The binder covered a mixed surface on the ribosomal silencing factor RsfS from Gammaproteobacteria, where strands and a helical stretch supplied aromatic and aliphatic side chains and the neighboring loops carried several acidic ones.

Target sequence: MKSIEPLNICIQALNDLKAQNLLTLDISKSSNFSDWFVIATATSDRHAKAIASNVVEELKNNNVEIIGVEGKEESEWILIDSGEVVINIMLDETRSFYDLESLWGAEMSSSISSDEI

Starting minibinder, 93 residues: MEEKLKEIDEALKEKKDGVQKVFFELLKDLYENGEEYDKELIEEALDKAKKLIEKYPKSSGLKIQLEAVKNKMKDKNPEIYKIIKEKFAEVLQ

Backbone model:
Amino acid sequence: MKSIEPLNICIQALNDLKAQNLLTLDISKSSNFSDWFVIATATSDRHAKAIASNVVEELKNNNVEIIGVEGKEESEWILIDSGEVVINIMLDETRSFYDLESLWGAEMSSSISSDEI
Amino acid sequence: MEEKLKEIDEALKEKKDGVQKVFFELLKDLYENGEEYDKELIEEALDKAKKLIEKYPKSSGLKIQLEAVKNKMKDKNPEIYKIIKEKFAEVLQ
């Protein structure tokens, strides 16, 4: 049974700084390494950095280990690796270009689209 | 592909911020355009990707991206899928 406490910490931290289009994917059945894959949109480089700093701070305040943070300098895609939860903070154009959500969600989306026609 | 291999080489030589971007761009290129590459290039690219994961052995982010692309590759390009599965068996256990 996977814990949702680290996820809830991340979601609250993202919402507190007004991250947009929050998507939370349960990848625990498809991944050996994490339970949750989170994608959120930031409106600017400064916004992305602020959101990322808040997520890191809240995880630390709750004694959740942070394995790594990538992309802080460029800020168009910041990845926060907390083990059970991996958080992706992306500018809108960058999020659309990489389309990370289709890697995990396309199975259900493709099936649903085919059946509903 | 040559540009993405050079970026991985740079990341392997020195710590760079944004390693997840470099890694994913290589995987995305293989997924989208892999059928246009010969097997030698595909294996070279995947060998470099493996070295990058080994440089960051605690990183969940790189491994879950590889897992996801591998699973999608099963139907997209079974030959590349088999190469990924073989090369990364130890890493993805």
């Amino acid at each position: 049974m996977k814990s949702i406490e680290p996820l809830n910490i991340c979601i609250q931290a993202l919402n507190d700084l007004k991250a947009q289009n929050l998507l939370t994917l349960d990848i625990s059945k498809s991944s050996n390494f994490s339970d949750w894959f989170v994608i959120a949109t930031a409106t600017s480089d400064r916004h992305a950095k602020a959101i990322a700093s808040n997520v890191v701070e809240e995880l630390k305040n709750n004694n959740v280990e942070i394995i790594g943070v990538e992309g802080k300098e460029e800020s168009e895609w910041i990845l926060i690796d907390s083990g059970e939860v991996v958080i992706n903070i992306m500018l809108d154009e960058t999020r659309s270009f990489y389309d990370l959500e289709s890697l995990w969600g396309a199975e259900m989306s493709s099936s649903i689209s085919s059946d509903e026609i | 592909m040559e540009e993405k291999l050079k970026e991985i080489d740079e990341a392997l030589k020195e710590k760079k911020d944004g390693v997840q971007k470099v890694f994913f761009e290589l995987l995305k290129d293989l997924y989208e355009n892999g059928e246009e590459y010969d097997k030698e290039l595909i294996e070279e690219a995947l060998d470099k990707a493996k070295k990058l994961i080994e440089k960051y052995p605690k990183s969940s982010g790189l491994k879950i991206q590889l897992e996801a692309v591998k699973n999608k590759m099963k139907d997209k390009n079974p030959e590349i899928y088999k190469i990924i599965k073989e090369k990364f068996a130890e890493v993805l256990q």

The binder's helix 2 lay against target Trp77 and Tyr98, while its helix 4 reached target Phe33, Phe37, Leu103 and Trp104. All complexes were modeled, and all binding outcomes were predictions drawn from them rather than measurements. Every substitution was made in the binder, on the best design so far, called the working design.

## Design 1

K21N with S59K left the score essentially unchanged. In helix 2, Lys21 had formed salt bridges with target Glu74 and Glu76 and rested against Trp77 and Tyr98, whereas Asn21 only grazed Glu74. The pose shifted, and new salt bridges linked binder Lys59 to target Glu70 and binder Lys28 to target Glu76, perhaps offsetting the loss. The starting sequence remained the working design.

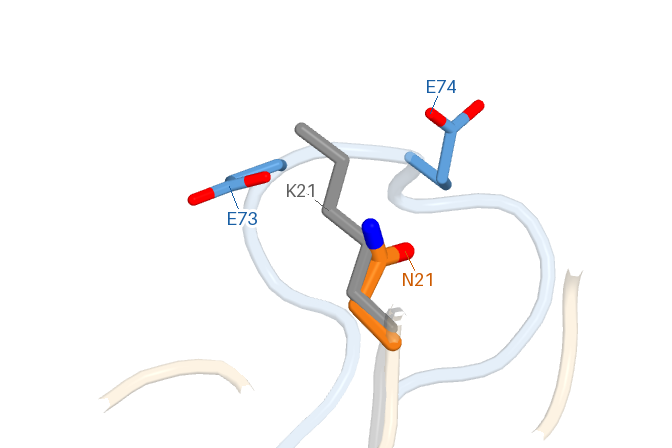
K21N near target Glu73 and Glu74, with the old binder laid onto the new pose, the old side chain gray, the new one orange and target residues blue. These views use one predicted model apiece and draw its polar contacts as dashes; the text counts only contacts that most of the models share.

## Design 2

S60N and A68G produced a predicted gain. Ser60, in the loop before helix 4, had offered only a backbone hydrogen bond to target Asp81. Asn60 kept it, added a side-chain bond and nestled against Asp81 and Phe33. In helix 4, Gly68 gave up most of alanine's contact with target Leu103 and Trp104. The amide seemed the likelier contributor, though neither change was tested alone. Both were carried forward.

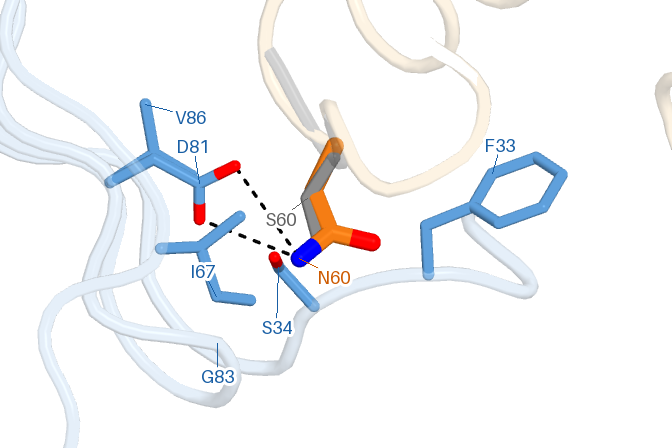
S60N beside target Phe33 and Asp81.

## Design 3

The pair Q20Y and N60H was inferior by the score. Tyr20 retained glutamine's contacts with target Glu70, Trp77 and Leu79 and also reached Gly71. His60 traded the side-chain bond to target Asp81 for bonds to the backbone of Phe33 and Gly83. The contacts did not clearly explain the decline, and the pair was dropped.

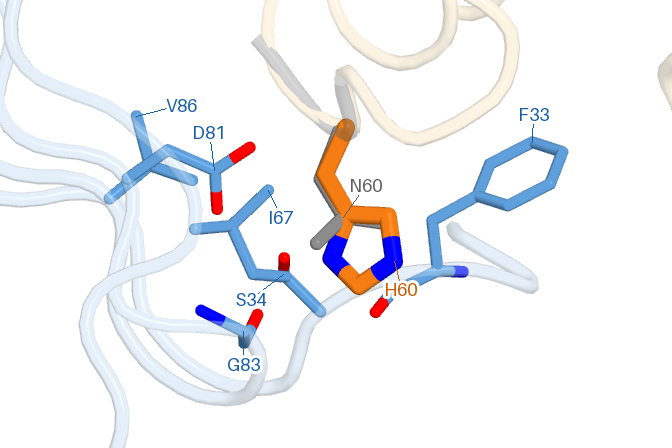
N60H among target Phe33, Ile67, Asp81 and Gly83.

## Design 4

Together, D17S, Q20F, K21R and E54I were predicted to destabilize the complex. Despite nearby acidic side chains, the binder's loop residue Asp17 had hydrogen-bonded to the target backbone from Gly71 to Glu74; Ser17 bonded only to Glu73. Phe20 could not supply glutamine's bond to the Trp77 backbone, and Arg21 kept the salt bridge to target Glu76 but not Glu74. Position 54 made no steady contact. The thinner polar network may have explained the loss, and none was kept.

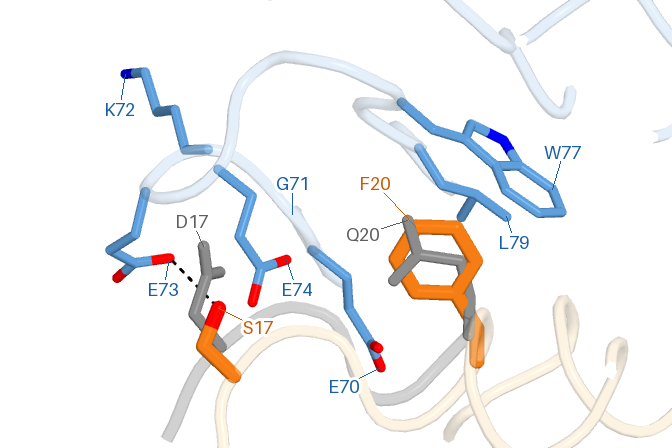
D17S and Q20F by target Glu70 through Glu74, Trp77 and Leu79.

## Design 5

E25Q and K28H, both in helix 2, were predicted to be tolerated, without benefit. Gln25 preserved the hydrogen bond to target Tyr98, and His28 lay against Phe97 and Tyr98 as lysine had. Charge appeared dispensable here while those contacts survived. The working design stayed as it was.

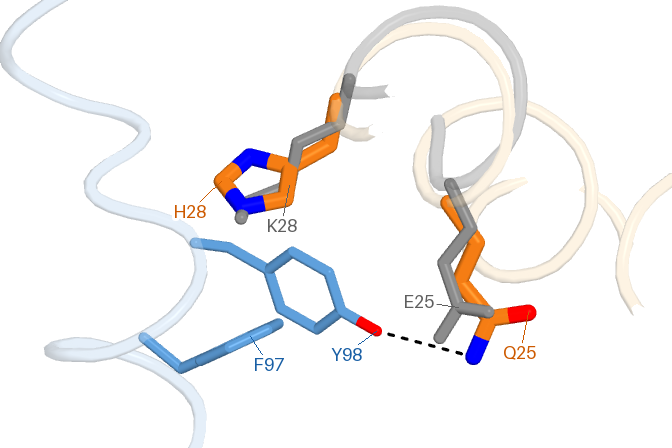
E25Q and K28H facing target Phe97 and Tyr98.

## Design 6

D17Q with E67R gave a large predicted loss. Gln17 scarcely reached the target loop that aspartate had gripped. In helix 4, Glu67 had hydrogen-bonded to target Ser31 and the Asn32 backbone while leaning on Phe33; Arg67 met only Ser30. A carboxylate can accept bonds from hydroxyls and backbone amides, which arginine's donor group cannot. Either loss could have mattered, and both substitutions were discarded.

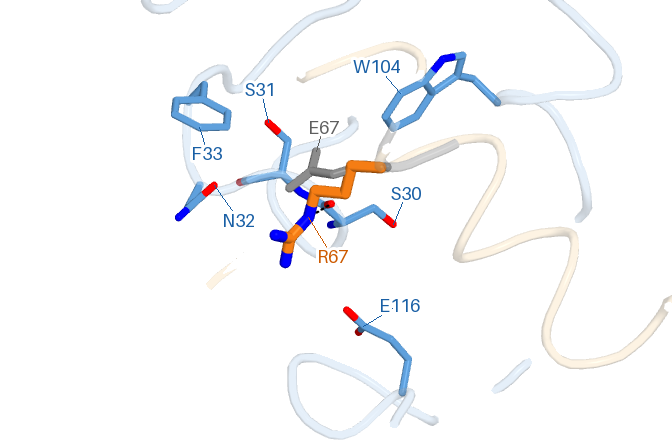
E67R near target Ser30, Ser31, Asn32 and Phe33.

## Design 7

With K16R, K21R, F24D and G68L, the binder was far less likely to bind, by the model. No reliable placement emerged, so new contacts could not be read. Phe24 had sat among target Trp77, Tyr98, Leu100 and Leu103, an oily site where aspartate would be costly to bury. Leu68 might also have crowded target Leu103 and Trp104. The set was rejected.

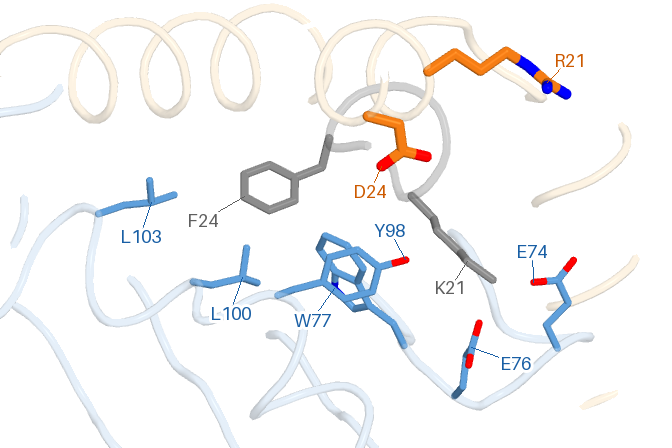
K21R and F24D near target Glu76, Trp77 and Tyr98, with the variant laid onto the earlier design's pose.

## Design 8

Q20E, F24I, E25P and N60D were predicted to be severely damaging in combination. Glu20 lost its bond to the target's Trp77 backbone, and Ile24 no longer reached Leu103. Pro25 gave up the bond to target Tyr98 and could have strained helix 2. Asp60 placed a negative charge beside target Asp81, where the neutral amide had bonded. No single cause could be isolated, and none was retained.

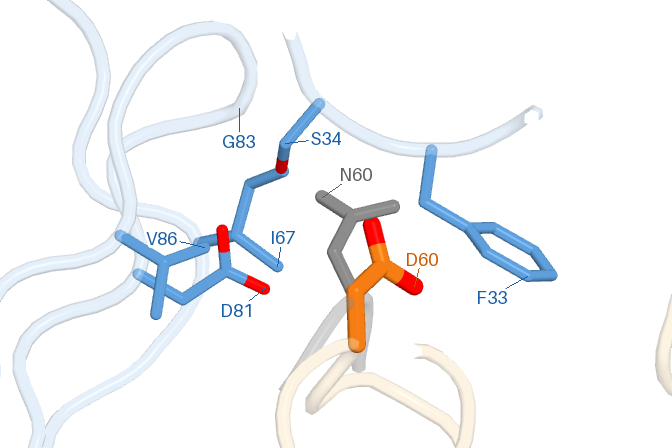
N60D next to target Phe33 and Asp81.

## Design 9

The combination of K16S, F24Y, E25D and K28V was markedly inferior by the score. Tyr24 and Asp25 kept their predecessors' contacts, and loop position 16 stayed at the fringe. The visible difference was that the short Val28 lost touch with target Phe97 and Tyr98. That may have contributed, although it seemed a small change for so large a drop. The working design stood.

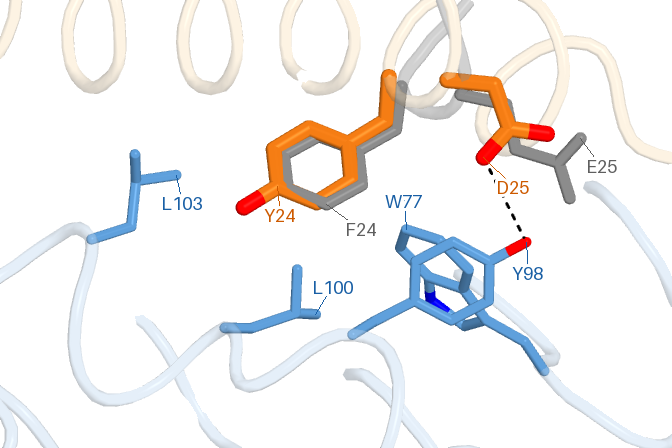
F24Y and E25D against target Trp77, Tyr98, Leu100 and Leu103.

## Design 10

A large predicted loss followed F24K and E25K. Lys24 left the target's hydrophobic patch for a salt bridge with Glu76, and Lys25 made no lasting contact, leaving Tyr98 without either partner. The new ion pair was probably a poor exchange for buried nonpolar surface. Neither lysine was kept.

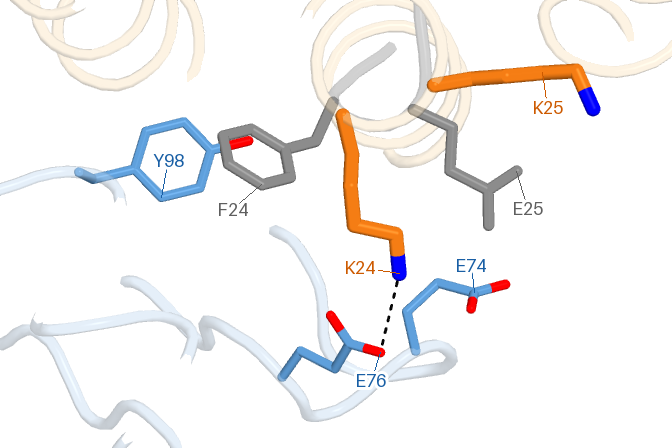
F24K and E25K near target Glu74, Glu76 and Tyr98, with the old binder laid onto the new pose.

## Design 11

F24M, K63S, I64L and E67Y were predicted to destabilize the complex strongly. Met24, Ser63 and Leu64 all retained their target partners. Tyr67, however, moved to target Ser30 and Trp104, abandoning the bonds to Ser31 and Asn32, and binder Leu92 also lost hold of Asn32 and Phe33. Disruption along this target loop was a plausible cause. The set was dropped.

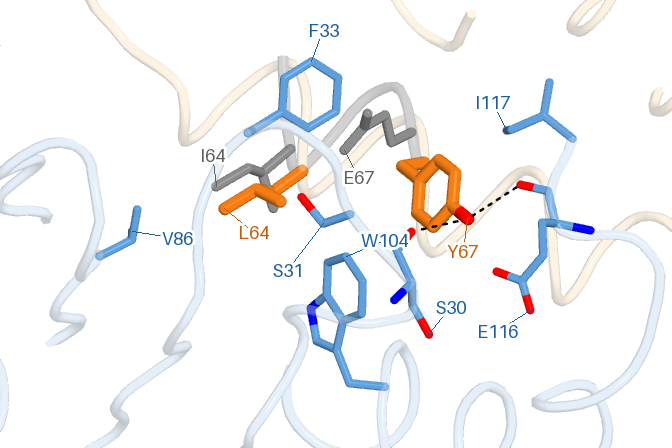
I64L and E67Y among target Ser30, Ser31, Phe33 and Trp104.

## Design 12

K21Q plus E67K made the binder much less likely to bind, by the model. Gln21 replaced its salt bridges with hydrogen bonds to target Glu76 and Tyr98. Lys67 turned toward target Ser30 and Trp104, again forfeiting Ser31 and Asn32. Since design 1 had absorbed a neutral residue at 21, suspicion fell mainly on position 67. Neither change was adopted.

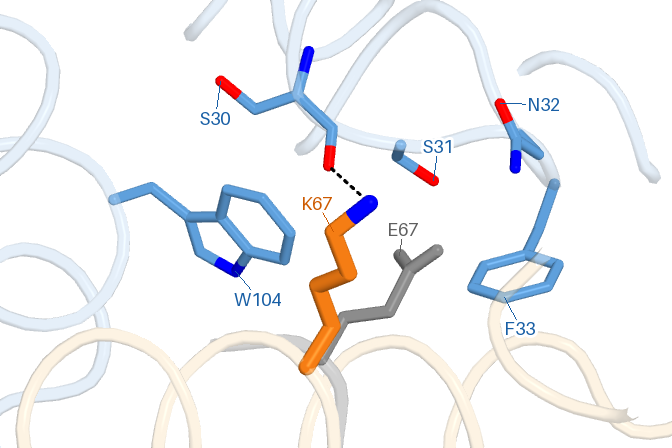
E67K near target Ser30, Ser31, Asn32 and Trp104.

## Design 13

D17S, E25N, K28R and K63A brought a steep predicted loss. Ser17 lost the bonds to the target's loop backbone, and Asn25 only brushed Tyr98. Arg28 bonded to the target's Phe97 backbone but no longer lay against the aromatic rings, while Ala63 still met Phe33. The binder seemed to loosen at several points at once, and the set was discarded.

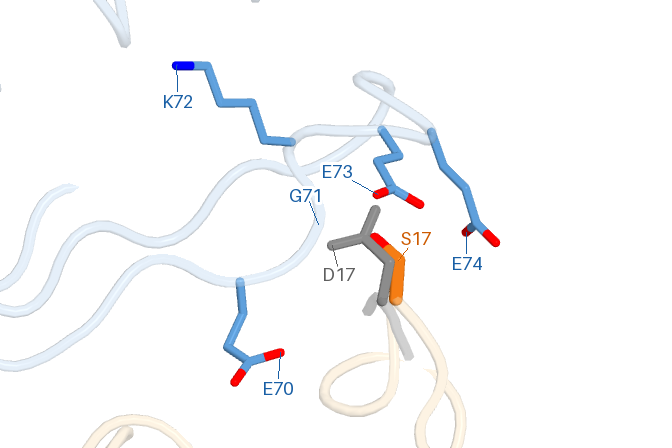
D17S beside the target stretch from Glu70 to Glu74.

## Design 14

F24Y with I64V was neither superior nor inferior by the score. Tyr24 kept the hydrophobic contacts and added a bond to the target's Tyr98 backbone, so tyrosine was unlikely to have caused design 9's drop by itself. The smaller Val64 lost target Val86 but still met Ile27, Phe37 and Trp104. The working design was unchanged.

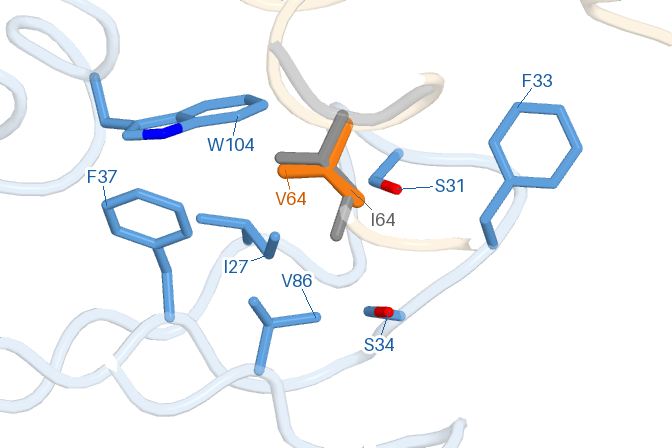
I64V facing target Ile27, Phe37, Val86 and Trp104.

## Design 15

G61A, Q65L, V69M and P78E were predicted to be advantageous together. Three marginal positions in helix 4 became contacts: Ala61 with target Leu79, Leu65 with Phe37 and Trp77, and Met69 with Leu103. Glu78, in helix 5, made no steady contact. Fuller nonpolar coverage probably outweighed binder Asn60's loss of its side-chain bond to target Asp81. All four entered the working design.

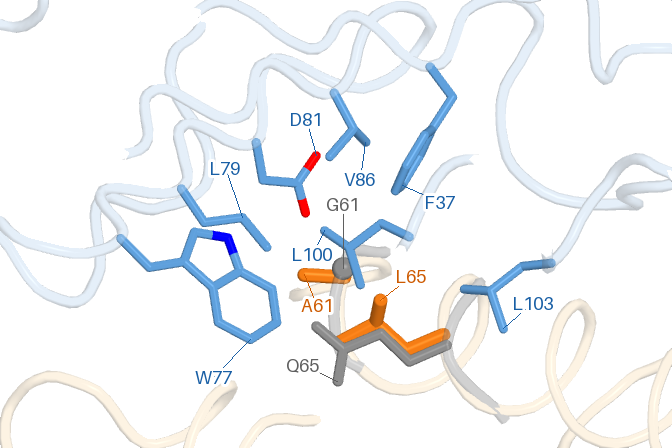
G61A and Q65L against target Phe37, Trp77, Leu79 and Asp81.

## Design 16

D17Q, G18H, Q20A and E25W yielded no clear predicted gain or loss. Gln17 kept only a backbone bond to target Gly71, and Ala20 surrendered Trp77 and Leu79. His18 apparently compensated, bonding to target Glu70 and the Trp77 backbone. Trp25 touched target Tyr98 without a hydrogen bond. These were not carried forward.

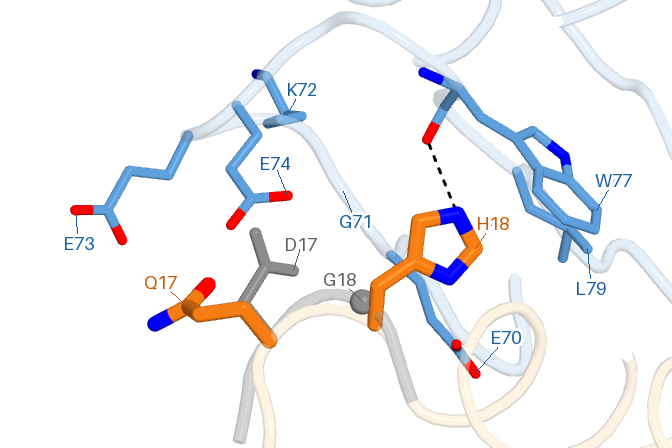
D17Q and G18H near target Glu70, Gly71 and Trp77.

## Design 17

F24M and E25D were predicted to stabilize the complex. Met24 stayed against target Trp77 and Tyr98 but lost Leu100 and Leu103, while Asp25 kept the bond to Tyr98. Binder Lys28 gained a bond to the target's Phe97 backbone, and binder Ile64 reached Ser34. These adjustments did not fully explain the gain. Each substitution had appeared in a much poorer design, suggesting that context mattered. Both joined the working design.

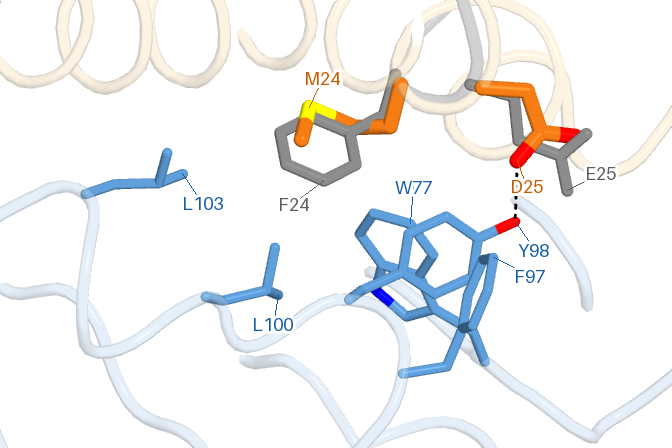
F24M and E25D by target Trp77, Phe97 and Tyr98.

## Design 18

N71L with E90D resulted in a predicted loss. In helix 4, Leu71 settled against target Trp104, which asparagine had only skimmed, while position 90 in helix 5 made no steady contact either way. The contacts offered no explanation, and the pair was dropped.

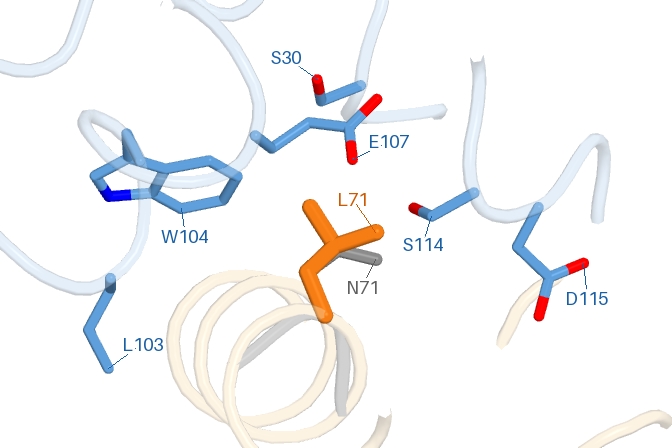
N71L near target Ser30, Leu103 and Trp104.

## What the predictions favored

Design 17 was the best overall, far superior to the start by the score, with a confidently modeled interface. It carried F24M, E25D, S60N, G61A, Q65L, A68G, V69M and P78E.

Final sequence: MEEKLKEIDEALKEKKDGVQKVFMDLLKDLYENGEEYDKELIEEALDKAKKLIEKYPKSNALKILLEGMKNKMKDKNEEIYKIIKEKFAEVLQ

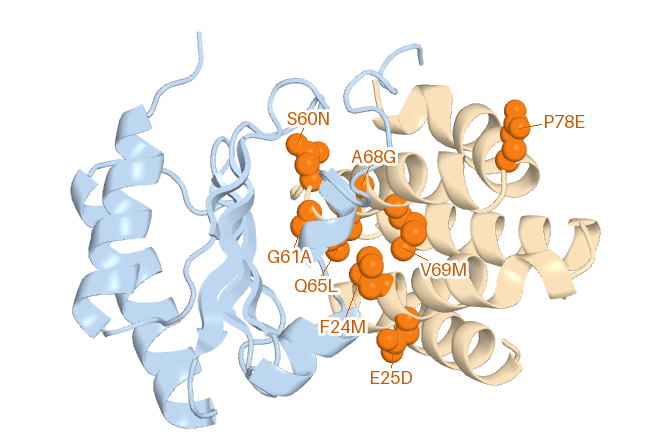
The whole final complex, with the target pale blue, the binder pale orange and side chains differing from the start as orange spheres.

Because substitutions always came in groups, preferences at single positions remained inferences. The predictions favored a nonpolar core: methionine or an aromatic residue at binder position 24 against target Trp77 and Tyr98, and Ala61, Ile64, Leu65 and Met69 across target Leu79, Phe37, Trp104 and Leu103.

At the rim, they favored binder Glu67 bonding to target Ser31 and Asn32, and neutral Asn60 beside target Asp81. Position 25 suited a side chain able to bond or pack with target Tyr98, and position 28 one long enough to lie against Phe97 and Tyr98. The target's Glu70 to Glu74 stretch was best served by hydrogen-bonding partners, supplied by binder Asp17 or, in one background, His18.

The changes to avoid were those seen only in poorer predicted complexes: charge at position 24, basic or aromatic replacements for Glu67, serine at 17, proline at 25, valine at 28 and an acid at 60. An extra salt bridge or nonpolar contact did not by itself ensure a predicted gain.